The target is a HIT family protein from an unclassified Clostridium.

Target sequence: MDKNCMYCDKGEELRQIMLPVCEIEGFPLYLMKNQTYYGRVVLACDEHIGKIAEMEEKKCSDFFHAVQKTAALMTEVFRPGQVNIGMYADKMSHLHCHITPKYPDGPDWGGIFQMNPQPPVILTDDEYENMIHKIRDAAGIYENAFKSRGDAVC

Starting minibinder sequence: GFFDFLAEQEKKADALKDPAAKSNAQVAVRRIRYLARWMEENGPNDDDEAEIAMLLKRLRKLLQ

Predicted complex (target, then binder):
Amino acid sequence: MDKNCMYCDKGEELRQIMLPVCEIEGFPLYLMKNQTYYGRVVLACDEHIGKIAEMEEKKCSDFFHAVQKTAALMTEVFRPGQVNIGMYADKMSHLHCHITPKYPDGPDWGGIFQMNPQPPVILTDDEYENMIHKIRDAAGIYENAFKSRGDAVC
Amino acid sequence: GFFDFLAEQEKKADALKDPAAKSNAQVAVRRIRYLARWMEENGPNDDDEAEIAMLLKRLRKLLQ
């Protein structure tokens, strides 16, 4: 737990750049507010782990399985040409993975997606809500219907 | 048709002087085209039609 880490704090810093969506196999999923790459999400580790090389083997396997599942989910919901995946910990050491749909007539097809493309593409609240609902519905066939926070706990 | 309409909207988006409005309008046009192409090939569905309606609403405001 690091209170200077936005993924641990889950406060205003996080909410300024992304919206919570759900959990994929226990890992928090966020929708980027900047939708230059339409459907771009971030899958974060559930713990403050700064280096992938130091992850316990099962945790690492579970995280990358969730990354694959998230890419499949983005493909189903947004139907992109490809999904690009990147992990960068130079400035934000809490392990997280950008899962970025790409389209042949869209930006940076054939190249590397930009970490913070400018100018930002900002959607309406209704559009964000619709995207979040579509992602949750596609994932929630397995997660929200059975595995809510209260599934076996209470 | 509808794709001719989208081509007209894309020309308007490309002509916008404000870079943020231009990028936002272009993303909207591209997404609408992808959804419309999908429905042309796979048949219409309520989810894609609802998404197109939202995108058209934002696009209209951007092109005002």

Every structure described here, and every gain, loss or tie, was computed rather than measured.

The first variant carried R58K, in the binder's third helix, and came out behind the starting design in the prediction. The arginine had rested against the target's L123, T124 and E127 and formed a salt bridge with E127. Lysine kept the bridge but lost touch with L123 and T124, and contacts along the binder's second helix shifted too, including the loss of hydrogen bonds to the target backbone at F78 and P120. Positive charge alone was apparently not enough.

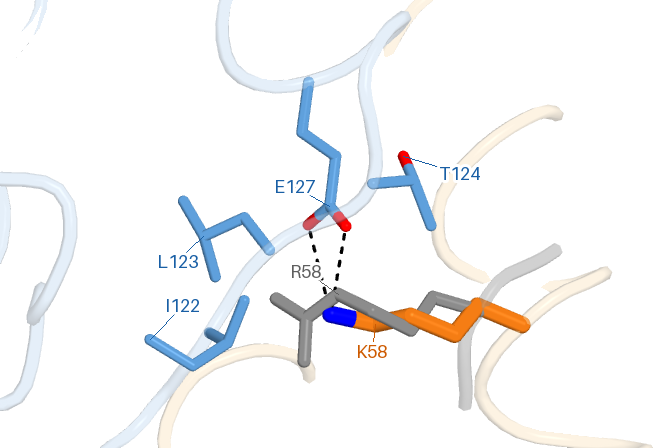
R58K beside the target's L123, T124 and E127, with the old side chain in gray, the new one in orange and target residues in blue. Dashes in these pictures mark polar contacts in a single prediction; some don't hold up in repeat predictions, and the text doesn't count them.

R30E, a charge reversal in the binder's second helix, came out ahead in the prediction. The arginine had leaned on the target's D105, whereas glutamate only grazed the loop from D105 to P107. Elsewhere, the binder's M54 gained a contact with the target's D126. These contacts do not readily explain why an acid did better near an aspartate. The R30E design became the running best.

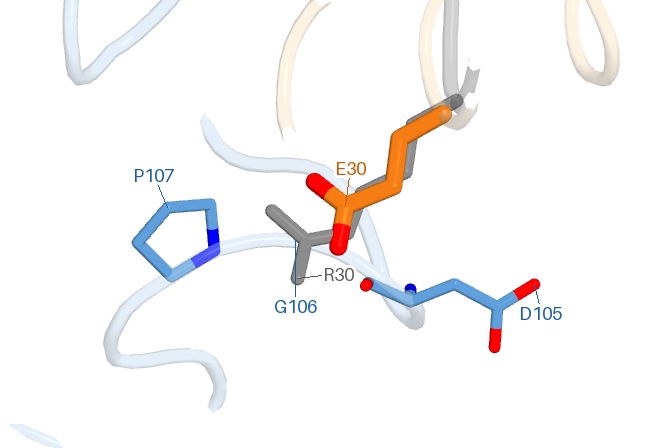
R30E next to the target loop of D105, G106 and P107.

Adding N24Q, also in the second helix, put the design far behind the running best in the prediction. Asparagine had hydrogen-bonded to the target backbone at P120 and I122 while lying against V121. Glutamine kept the I122 bond and the V121 contact but let go of P120, and the binder also lost contacts at A20 and R58. Glutamine carries the same amide one carbon farther out, probably too far to match this stretch of backbone.

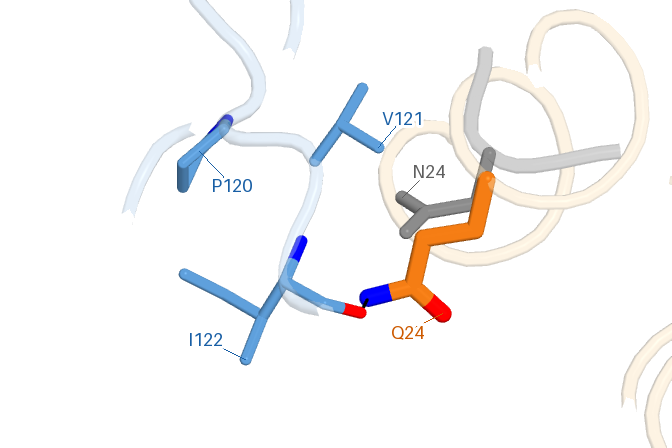
N24Q with the target's P120, V121 and I122.

In the prediction, R58N came out behind the running best. Asparagine made hydrogen bonds to the target's T124, D126 and E127, but gave up the salt bridge and the L123 contact. The binder's A20 and S23 also came away from the target's P119, and its N24 lost the bond to P120. New hydrogen bonds from a short, neutral side chain seemingly could not replace arginine's reach and charge.

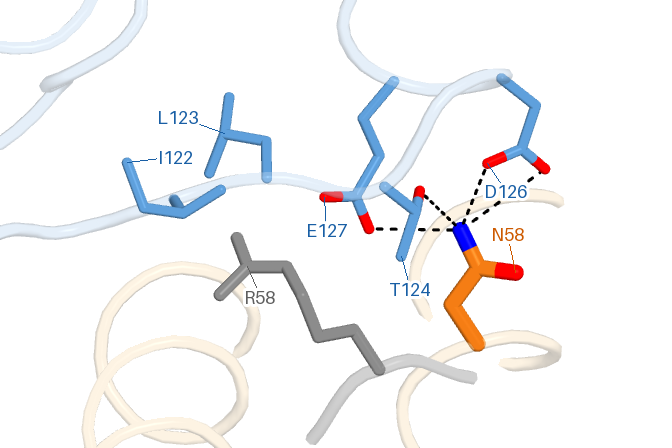
R58N among the target's L123, T124, D126 and E127.

D47E, in the third helix, came out about level with the running best. Aspartate had hardly reached the target's K134, and the longer glutamate settled against it. That extra contact brought no clear predicted benefit, so the binder kept D47.

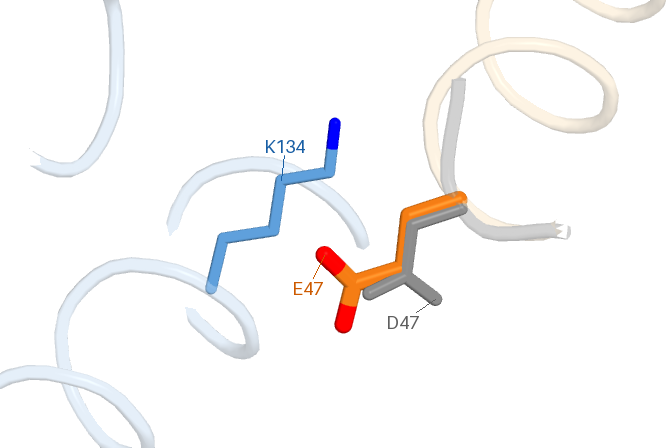
D47E and the target's K134.

The variant with W38H, in the second helix, fell behind in the prediction. Tryptophan had lain against the target's R79, and histidine kept that contact while adding a hydrogen bond. A broad indole ring is a good partner for arginine's flat, charged end, and the smaller ring may have given up more than the hydrogen bond returned.

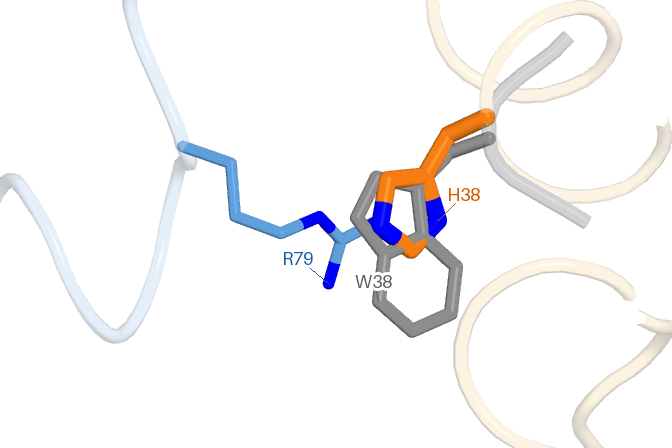
W38H beside the target's R79.

Y34K, one helical turn away, finished roughly even in the prediction. In the running best, the tyrosine touched the target's R79 and hydrogen-bonded to its backbone. Lysine instead met the target's Y103 and formed a salt bridge with D105, while the binder's E30 ended up near that same negative charge. The gains and losses may have cancelled, and tyrosine stayed.

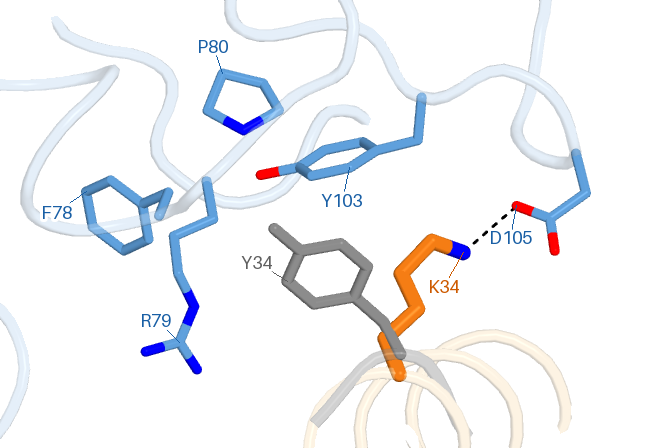
Y34K with the target's R79, Y103 and D105.

R58K was then tried on the design carrying R30E, and it came out far behind in the prediction. Lysine preserved the salt bridge to the target's E127, but none of arginine's close packing along L123, T124 and E127. As before, the wide guanidinium group seemed to supply a fit that lysine's small amine could not.

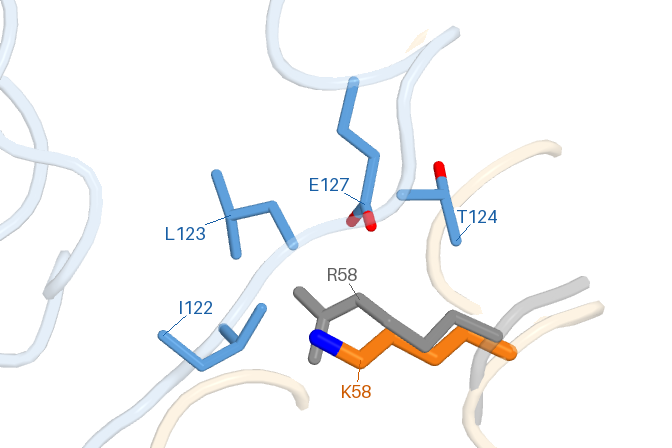
R58K in the R30E background, near the target's L123, T124 and E127.

With M54N in the third helix, the prediction placed the design behind the running best. Methionine had stretched across D126, E127 and N130 on a target helix, while asparagine only brushed E127 and N130. Although those residues are polar, their carbon atoms offer a surface that a long, flexible side chain can cover, and asparagine was probably too short to do so.

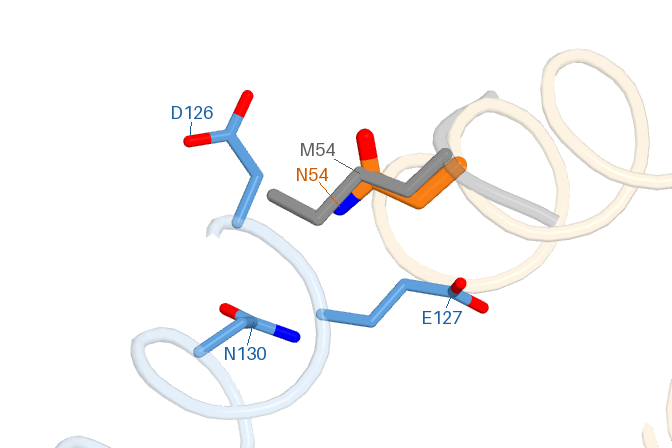
M54N facing the target's D126, E127 and N130.

R58E trailed the running best by a wide margin in the prediction. Glutamate still touched the target's T124 and E127, but the salt bridge gave way to neighbouring negative charges, which would be expected to repel. The L123 contact disappeared as well, along with the binder's N24 bond to the target's P120 and its M54 contact with D126.

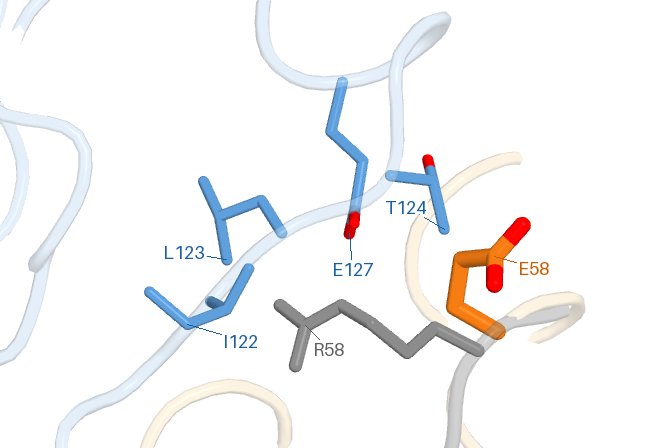
R58E alongside the target's L123, T124 and E127.

R31K, in the second helix, came out behind in the prediction. Arginine had sat against the target's Y38 and donated a hydrogen bond to the backbone of F78, and lysine did the same. The contacts therefore leave this result unexplained.

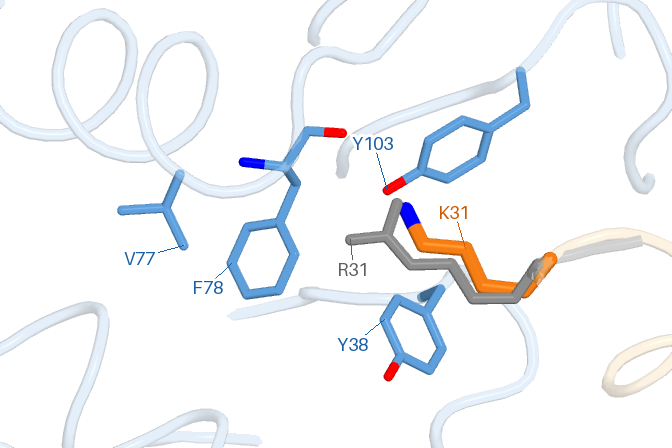
R31K near the target's Y38 and F78.

At the same position, R31L landed far behind in the prediction. The modelling could not place this variant on the target reliably, so there were no trustworthy new contacts to compare. Leucine is shorter than arginine, branched and uncharged, and may have been a poor match for the site by the target's Y38 and F78.

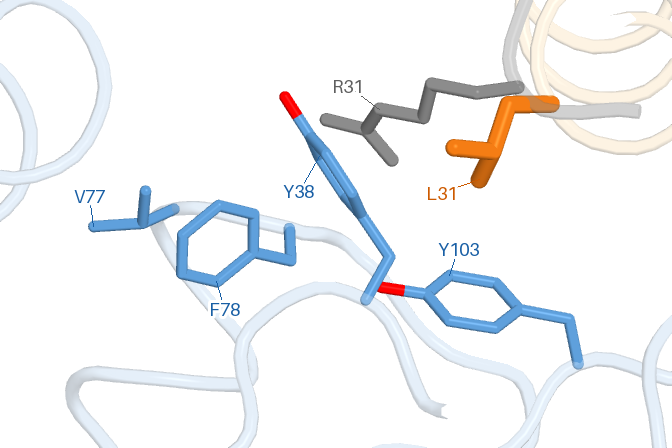
R31L, shown with the target's Y38 and F78.

M54S left the design far behind the running best in the prediction. Serine stayed in contact with the target's E127 but did not reach D126 or N130, which methionine had covered. Together with the asparagine variant, this suggested that small polar side chains leave too much of the target helix uncovered.

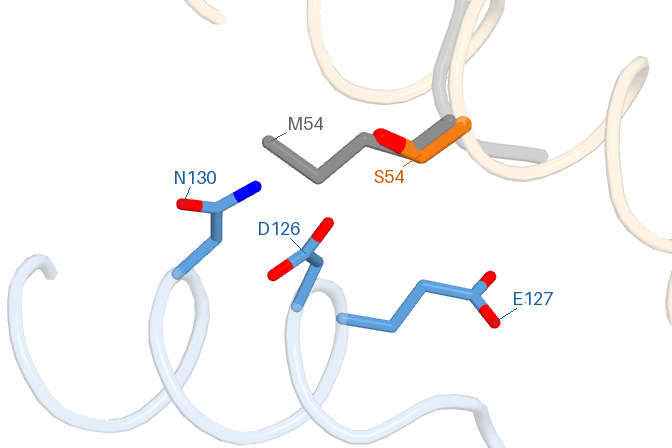
M54S opposite the target's D126, E127 and N130.

The N24P variant also came out far behind in the prediction, and its placement on the target was too uncertain to interpret. Proline has no side-chain amide with which to reproduce asparagine's bonds to the target backbone at P120 and I122. It also tends to disrupt helices, and either effect could have contributed.

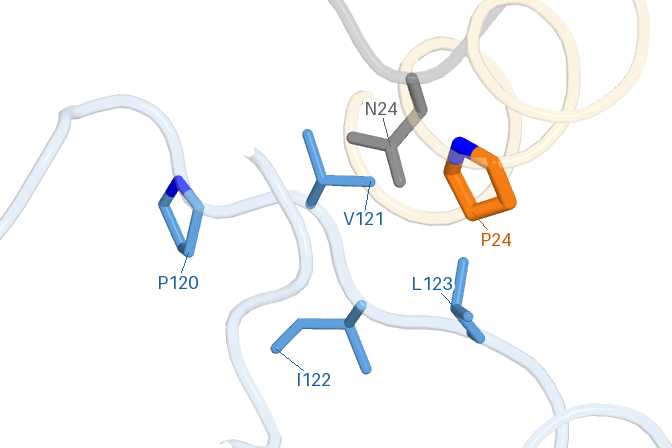
N24P with the target segment from P120 to L123.

V27A, in the second helix, moved ahead in the prediction. Alanine touched the target's V121, just as valine had. Elsewhere, the binder's A20 lost its contact with the target's P119, and its R31 lost the hydrogen bond to F78. The contacts offer no clear reason for the gain, though a smaller side chain may have eased crowding. The running best now carried V27A and R30E.

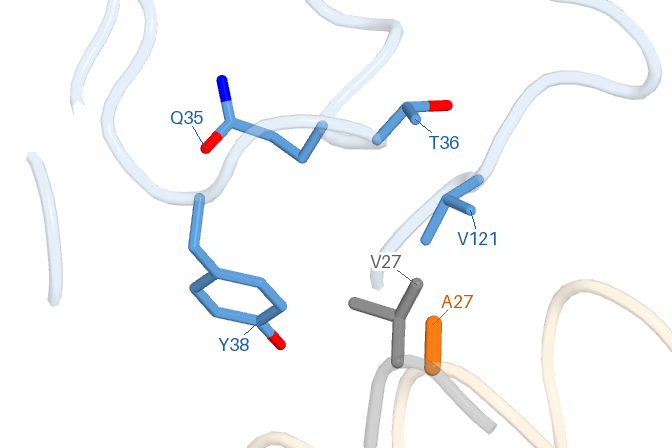
V27A among the target's T36, Y38 and V121.

Against this new running best, A20G in the second helix came out about level in the prediction. Alanine had only skimmed the target's P119, and glycine did likewise. The methyl group seemed to matter little, and the mutation was not kept.

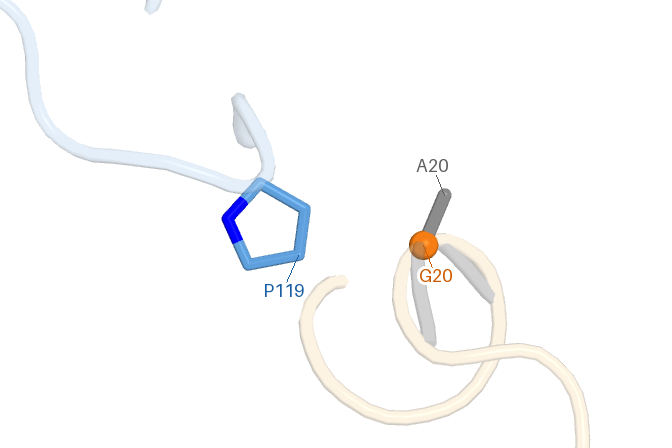
A20G beside the target's P119.

A20S also made little difference to the prediction. Serine lay at the fringe of the target's P119 and P120, with no firmer hold than alanine had on P119. Its hydroxyl found no hydrogen-bond partner on the target, and alanine remained in place.

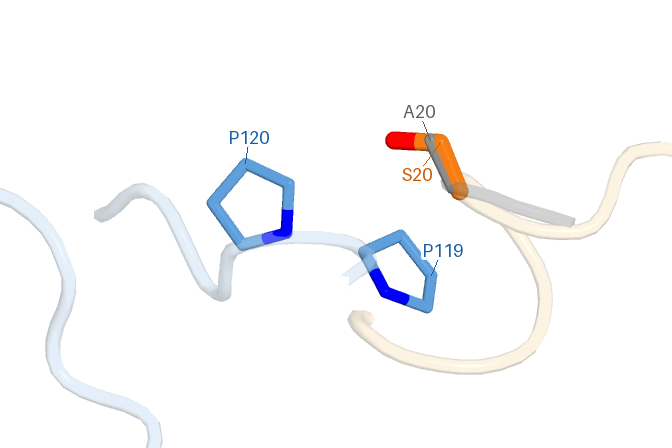
A20S near the target's P119 and P120.

S23K, a turn farther along the second helix, came out ahead in the prediction. Serine had simply rested against the target's P119. Lysine kept that contact, extended to V121, and hydrogen-bonded to T36 and the backbone of P119, while the binder's A20 regained its own P119 contact. Lysine's long carbon chain probably suited the nonpolar proline and valine while carrying its amine out to polar partners. The mutation was kept.

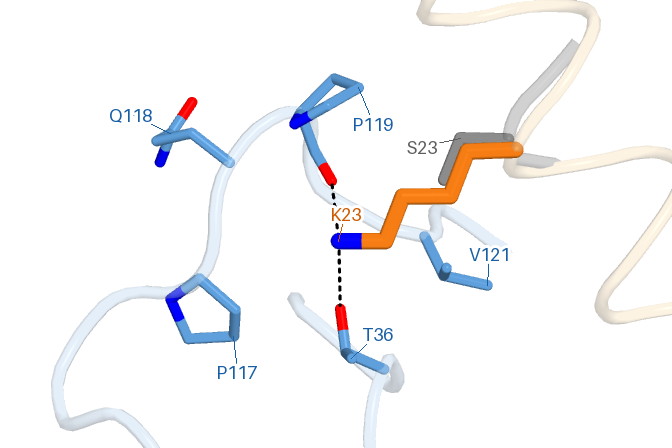
S23K with the target's T36, P119 and V121.

The best design overall combined S23K, V27A and R30E. It came out far ahead of the starting design in the prediction, with a confidently modelled interface.

Final sequence: GFFDFLAEQEKKADALKDPAAKKNAQAAVERIRYLARWMEENGPNDDDEAEIAMLLKRLRKLLQ

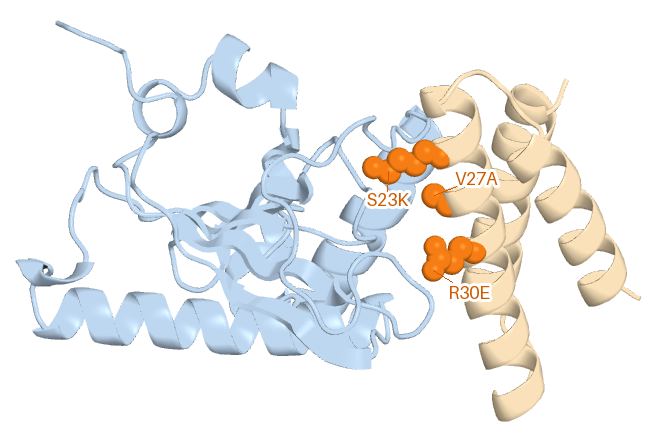
The whole final complex, with the target in pale blue, the binder in pale orange and the side chains from S23K, V27A and R30E as orange spheres.

For this target, the predictions favored a binder whose second helix fitted closely against the target loop from P119 to I122. That meant asparagine at binder position 24 to bond with the loop's backbone, a long lysine at 23 to lie along it and reach the target's T36, and a small alanine at 27. Farther along, they preferred arginine at 31 against the target's Y38, and tryptophan's large ring at 38 against its R79. Glutamate was favored over arginine at 30, and in the final model it hydrogen-bonded to the target backbone at G106.

On the binder's third helix, the predictions favored long side chains: methionine at 54 across the target's D126, E127 and N130, and arginine at 58 to combine packing along L123 and T124 with a salt bridge to E127. The final model also paired the binder's R37, D48 and E51 with the target's D105, R79 and K134, respectively, although those binder positions were never varied. Positions 20, 34 and 47 tolerated the substitutions tried.

The changes to avoid, according to the predictions, were glutamine or proline at 24, lysine or leucine at 31, histidine at 38, small polar residues at 54, and lysine, asparagine or glutamate at 58. Several of these preserved a charge or added a hydrogen bond and still fell behind, which suggests that the length and shape of a side chain mattered here along with its chemistry.